A binder for this site on the cytoskeleton assembly control protein of Rhodopirellula europaea had to cover a largely hydrophobic helical face while accommodating charged side chains on the neighbouring strands and loops. The structures and outcomes described here are a model's predictions, plausible but never verified by measurement.

Target sequence: MTEKKVAKSVDVLDSTKTRTWIDNTGNWGTDGRLVEVRENEIQILKTNGRTCTVPMERLSEADRAYVDSIRAQVSELLFAMASVD

Starting binder, a 94-residue minibinder: SFPRRLRRVVEKIYKAIMKYLERLYKKNPEAQEEKRRAERKIRRNLRKIYRLIRELERGKISAKEAKERITSEMVKILTPASIFREVISALQNQ

Co-folded model of the target and the binder:
Amino acid sequence: MTEKKVAKSVDVLDSTKTRTWIDNTGNWGTDGRLVEVRENEIQILKTNGRTCTVPMERLSEADRAYVDSIRAQVSELLFAMASVD
Amino acid sequence: SFPRRLRRVVEKIYKAIMKYLERLYKKNPEAQEEKRRAERKIRRNLRKIYRLIRELERGKISAKEAKERITSEMVKILTPASIFREVISALQNQ
Repeated sequence: MTEKKVAKSVDVLDSTKTRTWIDNTGNWGTDGRLVEVRENEIQILKTNGRTCTVPMERLSEADRAYVDSIRAQVSELLFAMASVD
Repeated sequence: SFPRRLRRVVEKIYKAIMKYLERLYKKNPEAQEEKRRAERKIRRNLRKIYRLIRELERGKISAKEAKERITSEMVKILTPASIFREVISALQNQ
């Protein structure tokens, strides 16, 4: 084993959820897992162990829909039953 | 009431996450410091969520404001896909 391990940057919680991310031009992409969602940007932990921050408007339509579905699911999870009235 | 019901939903989510972490790290005992870091982060975001629920109860913020801020904090907890999937599964089995 001669390569540098990035095992400490890939924790047990997310070890299986790498996704290929594509920008809206198709010319930029990276492999990594989503680690944070902000209002107008996301953070991706790349397979090389480094993070990158991507503006929502730069994501491909499919990747933006994925992030938006996460936001919507969390909101629904929290508020559907709580907002009975 | 809405704040009381919201607190109950948040507690169910918290319990589901902690149960999942126990199961996950039971198979990885050498990763106990990683587990503790994850637990500390989750508890930190939950304290912010409970503070926001209290402010809503006291009329300090609107329901719209509370929903936006609480969703933002919860997304930070649920961004790991494995956690999110486990929480959805646990709550759908209510």

Initially, Phe2, Leu6 and Val9 on the binder's first helix lay against the target's Leu78, Phe79 and Ala82. Its third helix ran across the target's Val74 toward the strands. All mutations below were in the binder.

The first mutant combined glutamate 68 to arginine, valine 75 to isoleucine, arginine 85 to threonine and leucine 91 to valine. Val75 had touched the target's Val37 and Val74, and Leu91 its Leu77; the others had no steady partner. Once these mutations were adopted, the binder was predicted to bind more tightly, and this became the working design. Arg68 formed a salt bridge with the target's Glu39, while Ile75 additionally reached its Ile70 and Arg71. Charge pairing and fuller packing probably both helped.

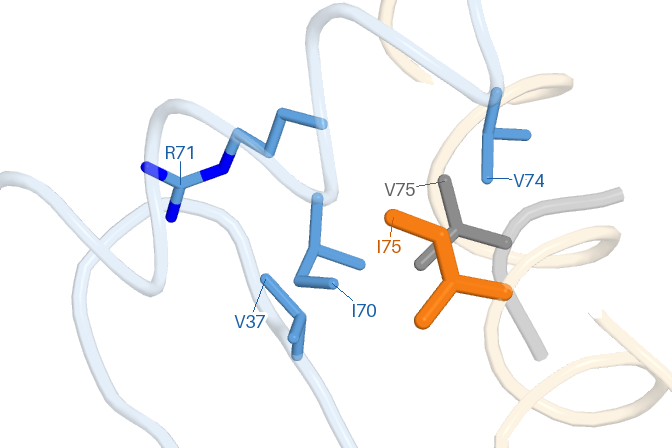
Valine 75 to isoleucine beside the target's Val37, Ile70, Arg71 and Val74, with the old side chain gray, the new one orange and target residues blue. In every panel, a dashed line is a polar contact in that particular model; the text counts only contacts that most of the models share.

Next came leucine 6 to tyrosine, alanine 31 to methionine, alanine 38 to tyrosine and serine 82 to isoleucine. Leu6 had rested on the target's Leu78, Phe79 and Ala82, Ala38 and Ser82 had grazed its Leu13, and Ala31 was free. The predicted effect on binding was severely detrimental. No reliable pose emerged; crowding at position 6 was one possible cause.

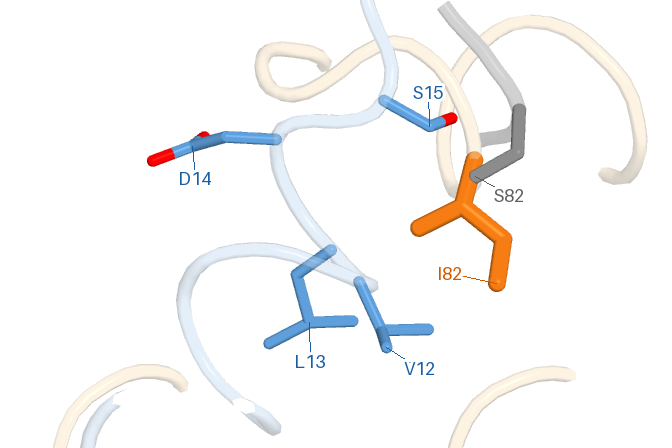
Serine 82 to isoleucine, overlaid on the earlier pose, near the target's Val12, Leu13, Asp14 and Ser15.

Phenylalanine 2 to tyrosine was paired with phenylalanine 84 to tyrosine. The first ring had touched the target's Ala82, the second its Ile70, Gln73 and Val74. This mutant engaged the target less strongly in the model than the working design did. Tyr2 kept its contact but Tyr84 had none, suggesting that a hydroxyl suited the latter, mostly nonpolar patch poorly.

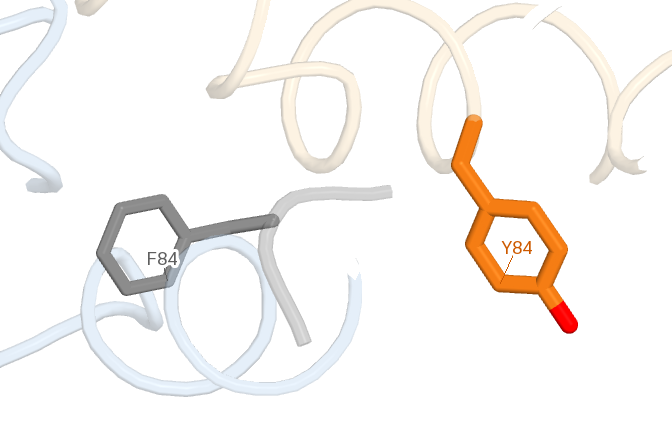
Phenylalanine 84 to tyrosine, with the old binder overlaid on the new pose and no target residue close enough to draw.

Phenylalanine 2 to tyrosine returned with glutamate 30 to aspartate, glutamate 34 to glutamine and serine 82 to leucine. Phe2 had met the target's Ala82, Glu34 had brushed its Val10 and Ser82 its Leu13 and Ser15, while Glu30 had no partner. What these mutations produced was weaker predicted binding. Leu82 reached the target's Thr16 and Tyr2 added its Ser83, but the binder's Ile75 and Thr79 lost packing, which may have outweighed those gains.

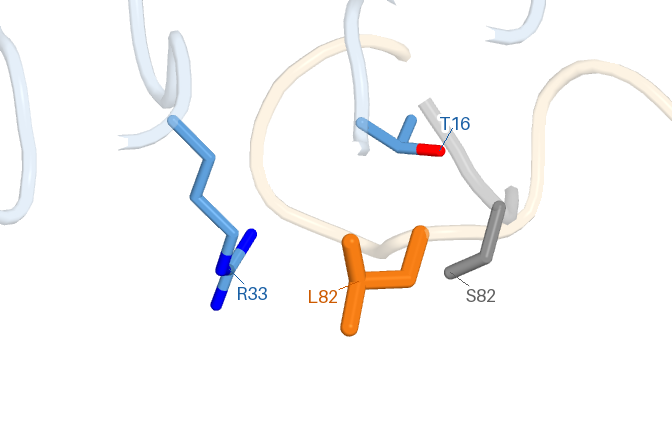
Serine 82 to leucine near the target's Thr16 and Arg33, with the old binder overlaid on the new pose.

Another mutant carried leucine 24 to methionine, arginine 37 to leucine, lysine 76 to arginine and leucine 78 to glutamate. Leu24 had contacted the target's Val12, Lys76 had paired with its Glu36, and Leu78 had skimmed its Val74 and Leu77; Arg37 was unengaged. The model suggested that this set greatly hindered recognition. It found no dependable pose, perhaps because Glu78 put a charge beside hydrophobic side chains.

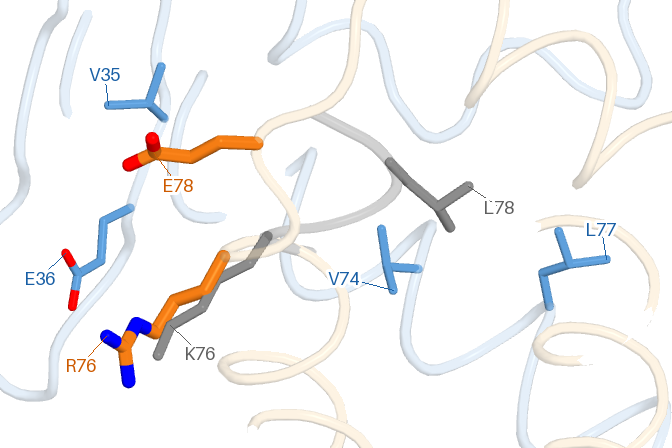
Lysine 76 to arginine and leucine 78 to glutamate, with the target's Val35, Glu36, Val74 and Leu77.

Alanine 38 to tyrosine, lysine 76 to tyrosine, alanine 81 to serine and phenylalanine 84 to asparagine followed. The old residues had touched, respectively, the target's Leu13 (lightly), Glu36, Thr16 and the patch around Val74. With these in place, predicted binding fell. Tyr38 packed against the target's Leu13, but the salt bridge to its Glu36 vanished, and Ser81 and Asn84 found no partners. Those losses likely dominated.

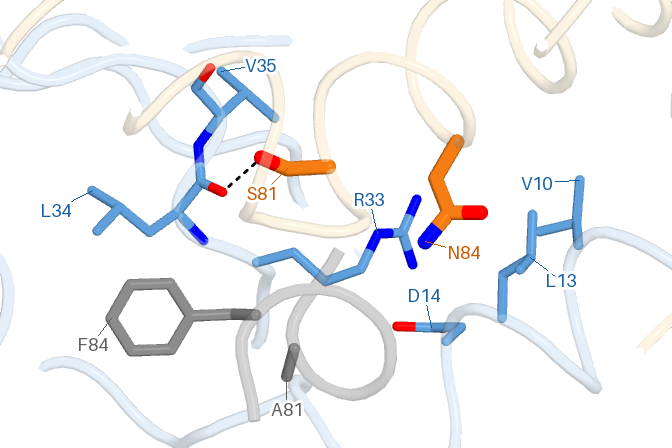
Alanine 81 to serine and phenylalanine 84 to asparagine near the target's Leu13, Asp14, Arg33 and Val35, with the old binder overlaid on the new pose.

Leucine 6 to tyrosine reappeared alongside alanine 31 to arginine, isoleucine 70 to leucine and threonine 79 to serine. Leu6 and Ile70 had both covered the target's Leu78 and Phe79, Thr79 had met its Leu34 and Val35, and Ala31 was free. With this set adopted, the binder was expected to bind far more loosely. Both Tyr6 mutants had now lacked a credible pose, which cast suspicion on that ring without isolating it.

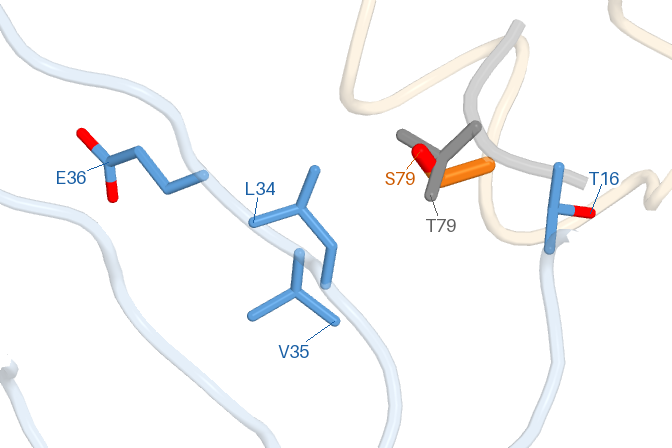
Threonine 79 to serine beside the target's Thr16, Leu34, Val35 and Glu36.

The next combination was alanine 63 to tyrosine, serine 72 to glutamate, serine 82 to asparagine and threonine 85 to aspartate. Ser72 had hydrogen-bonded to the backbone of the target's Val37, and Ser82 had grazed its Leu13 and Ser15; the others lacked partners. The computed effect on binding was favorable, and all four entered the working design. Tyr63 packed against the target's Phe79, Glu72 and Asn82 bonded to the backbone of its Glu39 and Ser15 respectively, and Asp85 paired with its Lys17. Each seemed to match the local chemistry, so none could take sole credit.

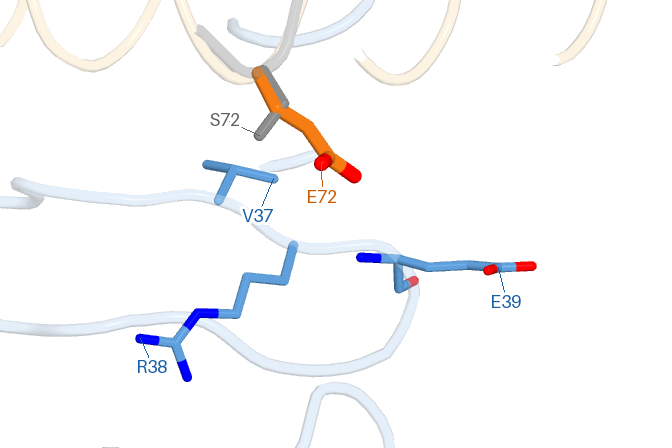
Serine 72 to glutamate beside the target's Val37, Arg38 and Glu39.

Arginine 5 to threonine was tested with alanine 31 to methionine. Arg5 had packed on the target's Ala82 and bonded to its backbone, while Ala31 had brushed its Ser9. This mutant was predicted to engage less strongly than the working design. Thr5 kept the packing but was presumably too short for the hydrogen bond, and Met31 touched nothing steadily.

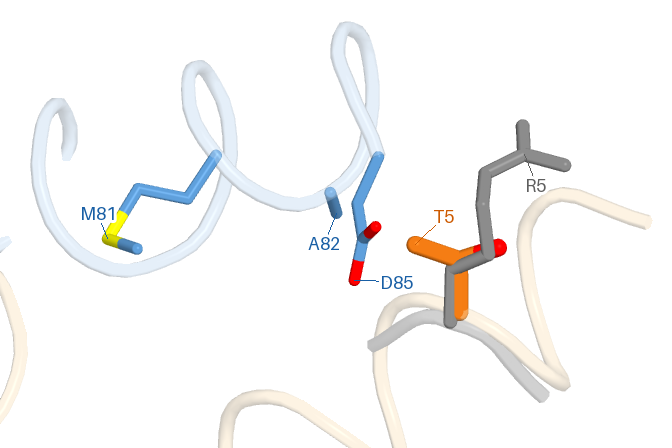
Arginine 5 to threonine near the target's Met81, Ala82 and Asp85.

Phenylalanine 2 to isoleucine came with glutamate 33 to alanine, glutamate 34 to glutamine and isoleucine 75 to valine. Phe2 had covered the target's Phe79, Ala82 and Ser83, Glu34 its Val10 and Leu13, and Ile75 its Val37, Ile70, Arg71 and Val74; Glu33 was unengaged. The result was weaker modelled binding. Ile2 and Gln34 lost contact, and Val75 retained only the two target valines, so thinner packing was the likely cost.

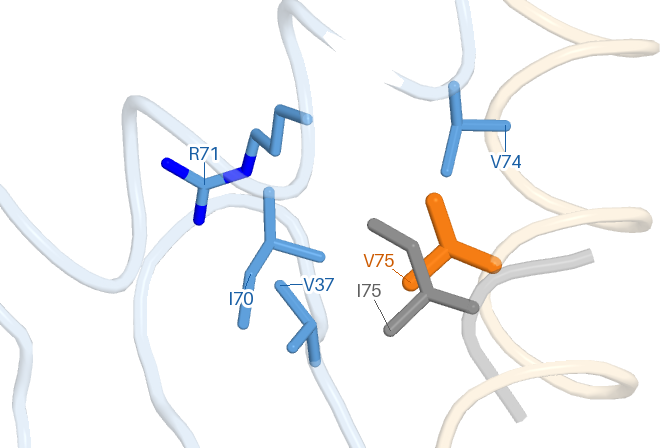
Isoleucine 75 to valine among the target's Val37, Ile70, Arg71 and Val74.

A further mutant joined arginine 5 to tyrosine, glutamate 72 to tyrosine, proline 80 to asparagine and phenylalanine 84 to serine. Arg5 had held the target's Ala82, Glu72 its Val37 through Glu39, and Phe84 its Ile70, Gln73 and Val74; Pro80 had skimmed its Thr16 and Arg33. The model suggested that these mutations hindered recognition. The pose shifted, and Tyr72 hydrogen-bonded to the target's Glu39 and Arg71. That apparently failed to offset losing Phe84's packing and the first helix's hold on the target's Ala82.

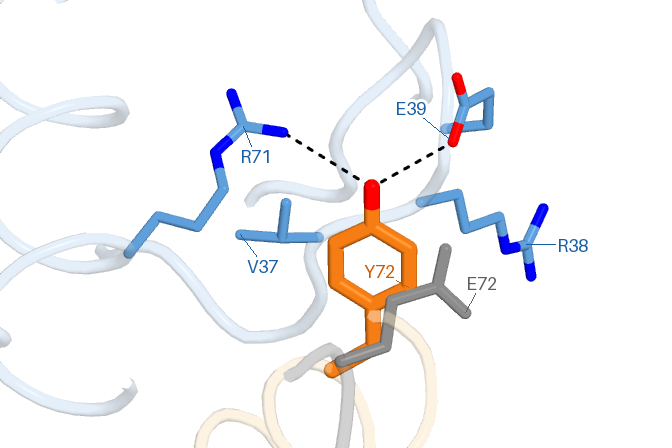
Glutamate 72 to tyrosine with the target's Val37, Arg38, Glu39 and Arg71.

Alanine 31 to leucine, arginine 68 to lysine, glutamate 72 to tryptophan and methionine 74 to valine were made together. Ala31 had lain near the target's Ser9, Arg68 and Glu72 had bonded to its Glu39, and Met74 had touched its Val74 and Leu78. With them in place, computed binding fell sharply. Most contacts survived and Leu31 gained some, but Trp72 made no hydrogen bond and the binder's Lys76 lost its salt bridge. The contacts only partly explained so large a drop.

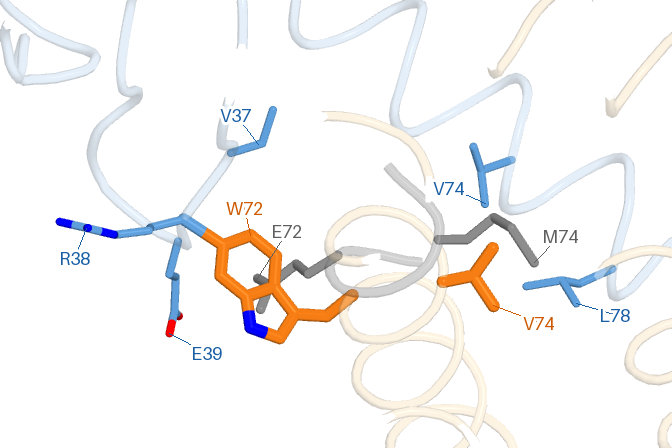
Glutamate 72 to tryptophan and methionine 74 to valine, with the target's Val37, Arg38, Glu39, Val74 and Leu78.

Phenylalanine 2 to tyrosine was then combined with tyrosine 25 to phenylalanine, lysine 76 to methionine and phenylalanine 84 to valine. The old residues had met, respectively, the target's Phe79 through Ser83, Val12, Glu36 and the Val74 patch. Once these were adopted, the binder bound more loosely in the model. Tyr2 traded the target's Phe79 for its Val84, the binder's Phe25 and Val84 disengaged, and Met76 could not form a salt bridge. New hydrogen bonds elsewhere seemingly did not compensate.

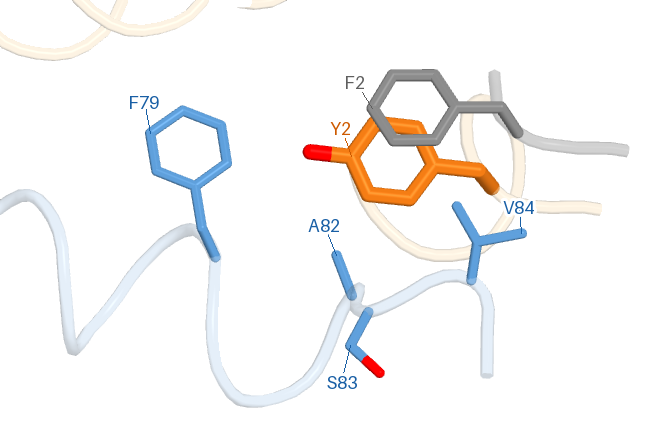
Phenylalanine 2 to tyrosine beside the target's Phe79, Ala82, Ser83 and Val84.

Leucine 6 to tryptophan accompanied valine 9 to tryptophan. Between them, the old residues had covered the target's Leu78, Phe79, Met81 and Ala82. The predicted effect on binding was strongly detrimental. Trp6 touched only the target's Phe79 and Trp9 only its Met81, as though the large rings propped the helices apart.

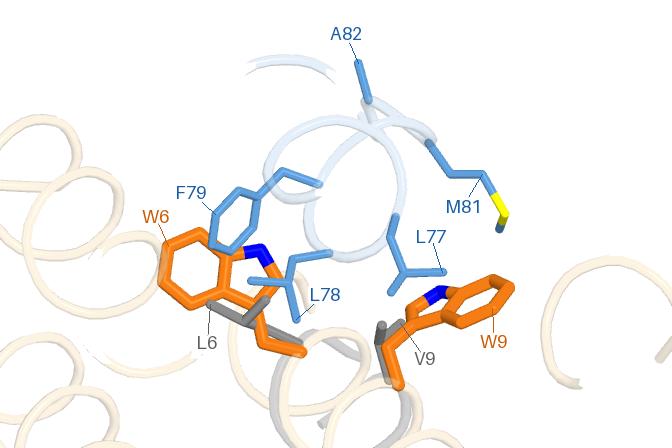
Leucine 6 to tryptophan and valine 9 to tryptophan against the target's Leu77, Leu78, Phe79, Met81 and Ala82.

Arginine 5 to lysine was paired with aspartate 85 to phenylalanine. Arg5 had bonded to the backbone of the target's Ala82, and the binder's Asp85 had paired with the target's Lys17. This mutant was predicted to engage far less strongly than the working design. In a shifted pose, Lys5 bonded to the target's Val84 and Asp85, while Phe85 had no partner. Losing the Lys17 salt bridge and exposing a hydrophobic ring may both have hurt.

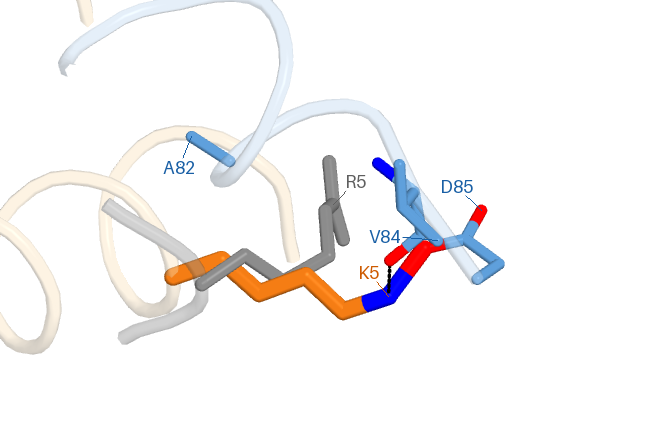
Arginine 5 to lysine near the target's Ala82, Val84 and Asp85.

Asparagine 45 to serine came with proline 80 to alanine. Asn45 had no steady partner, and Pro80 had only grazed the target's Thr16 and Arg33. What the pair produced was tighter predicted binding, and it joined the working design. Neither new residue made steady contact, but the pose shifted: the binder's Tyr20 reached the target's Leu13, and its Glu72 paired with the target's Arg71. The benefit was probably indirect, perhaps because alanine let the third helix settle differently.

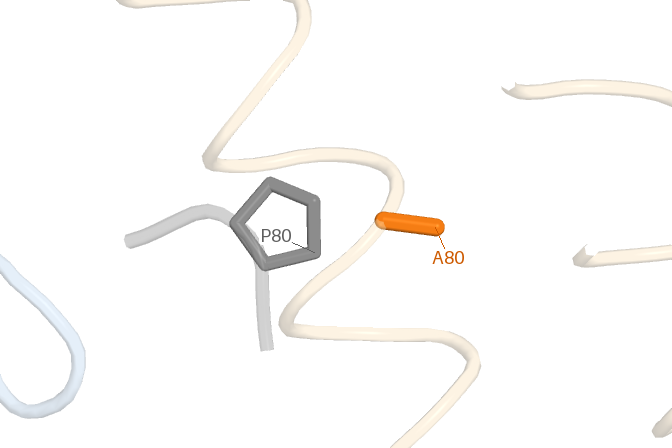
Proline 80 to alanine, with the old binder overlaid on the new pose and no target residue close enough to draw.

Another mutant carried lysine 67 to tyrosine, threonine 71 to aspartate, methionine 74 to arginine and isoleucine 83 to glutamine. Lys67 had lain on the target's Phe79, Thr71 and Met74 around its Val74, and Ile83 on its Arg33 and Leu45. The model suggested that these mutations severely hindered recognition. No trustworthy pose remained, plausibly because two charges had entered the hydrophobic center.

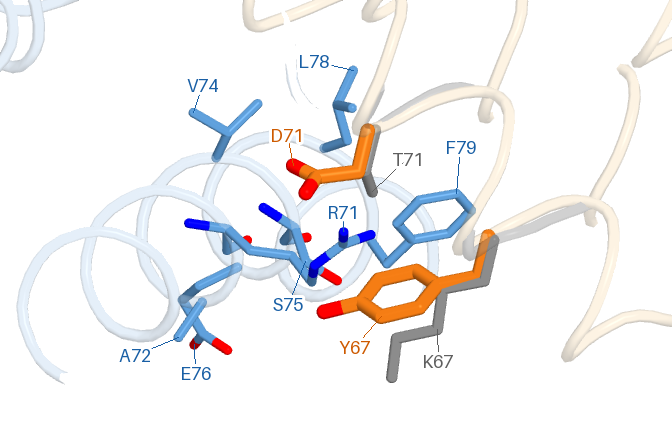
Lysine 67 to tyrosine and threonine 71 to aspartate, overlaid on the earlier pose, near the target's Arg71, Val74, Ser75 and Phe79.

The best design overall was the one that had gained Ser45 and Ala80, while retaining Tyr63, Arg68, Glu72, Ile75, Asn82, Asp85 and Val91. It was predicted to bind far better than the start, with a confidently modelled interface.

Final sequence: SFPRRLRRVVEKIYKAIMKYLERLYKKNPEAQEEKRRAERKIRRSLRKIYRLIRELERGKISYKEAKRRITEEMIKILTAANIFDEVISAVQNQ

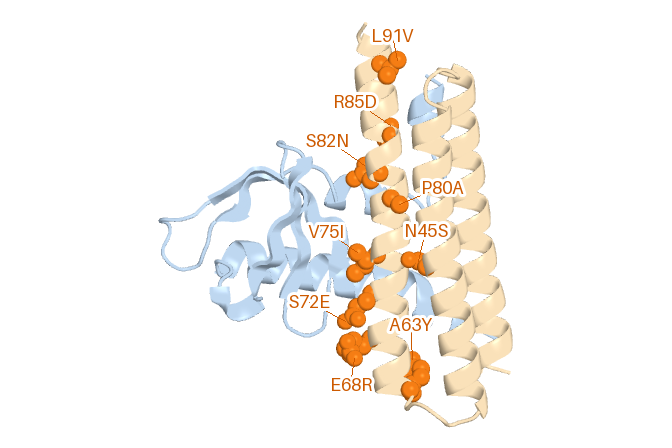
The final complex, with the target pale blue, the binder pale orange and side chains that differ from the start as orange spheres.

The predictions favored a closely fitted, uncharged core over the target's Val37, Val74, Leu78, Phe79 and Ala82. On the binder, that meant aromatic rings at the edge (Phe2 and Tyr63), moderate aliphatic residues at positions 6 and 9, and Ile70, Thr71, Met74 and Ile75 along the third helix. Around the core they favored complementary charges: binder Arg5 with target Asp85, Arg68 with Glu39, Glu72 with Arg71, Lys76 with Glu36, Asp85 with Lys17 and Glu86 with Arg33. The binder's Thr79 and Asn82 supplied compact hydrogen-bonding groups for the target's backbone.

The predictions argued against large rings at binder positions 6 and 9, charges at 71, 74 or 78, and giving up the salt bridges. Every mutant that replaced Phe2 or Phe84 also fared worse, although Phe84 was not among the final contacts. Because mutations always came in groups, these preferences were inferences from combinations.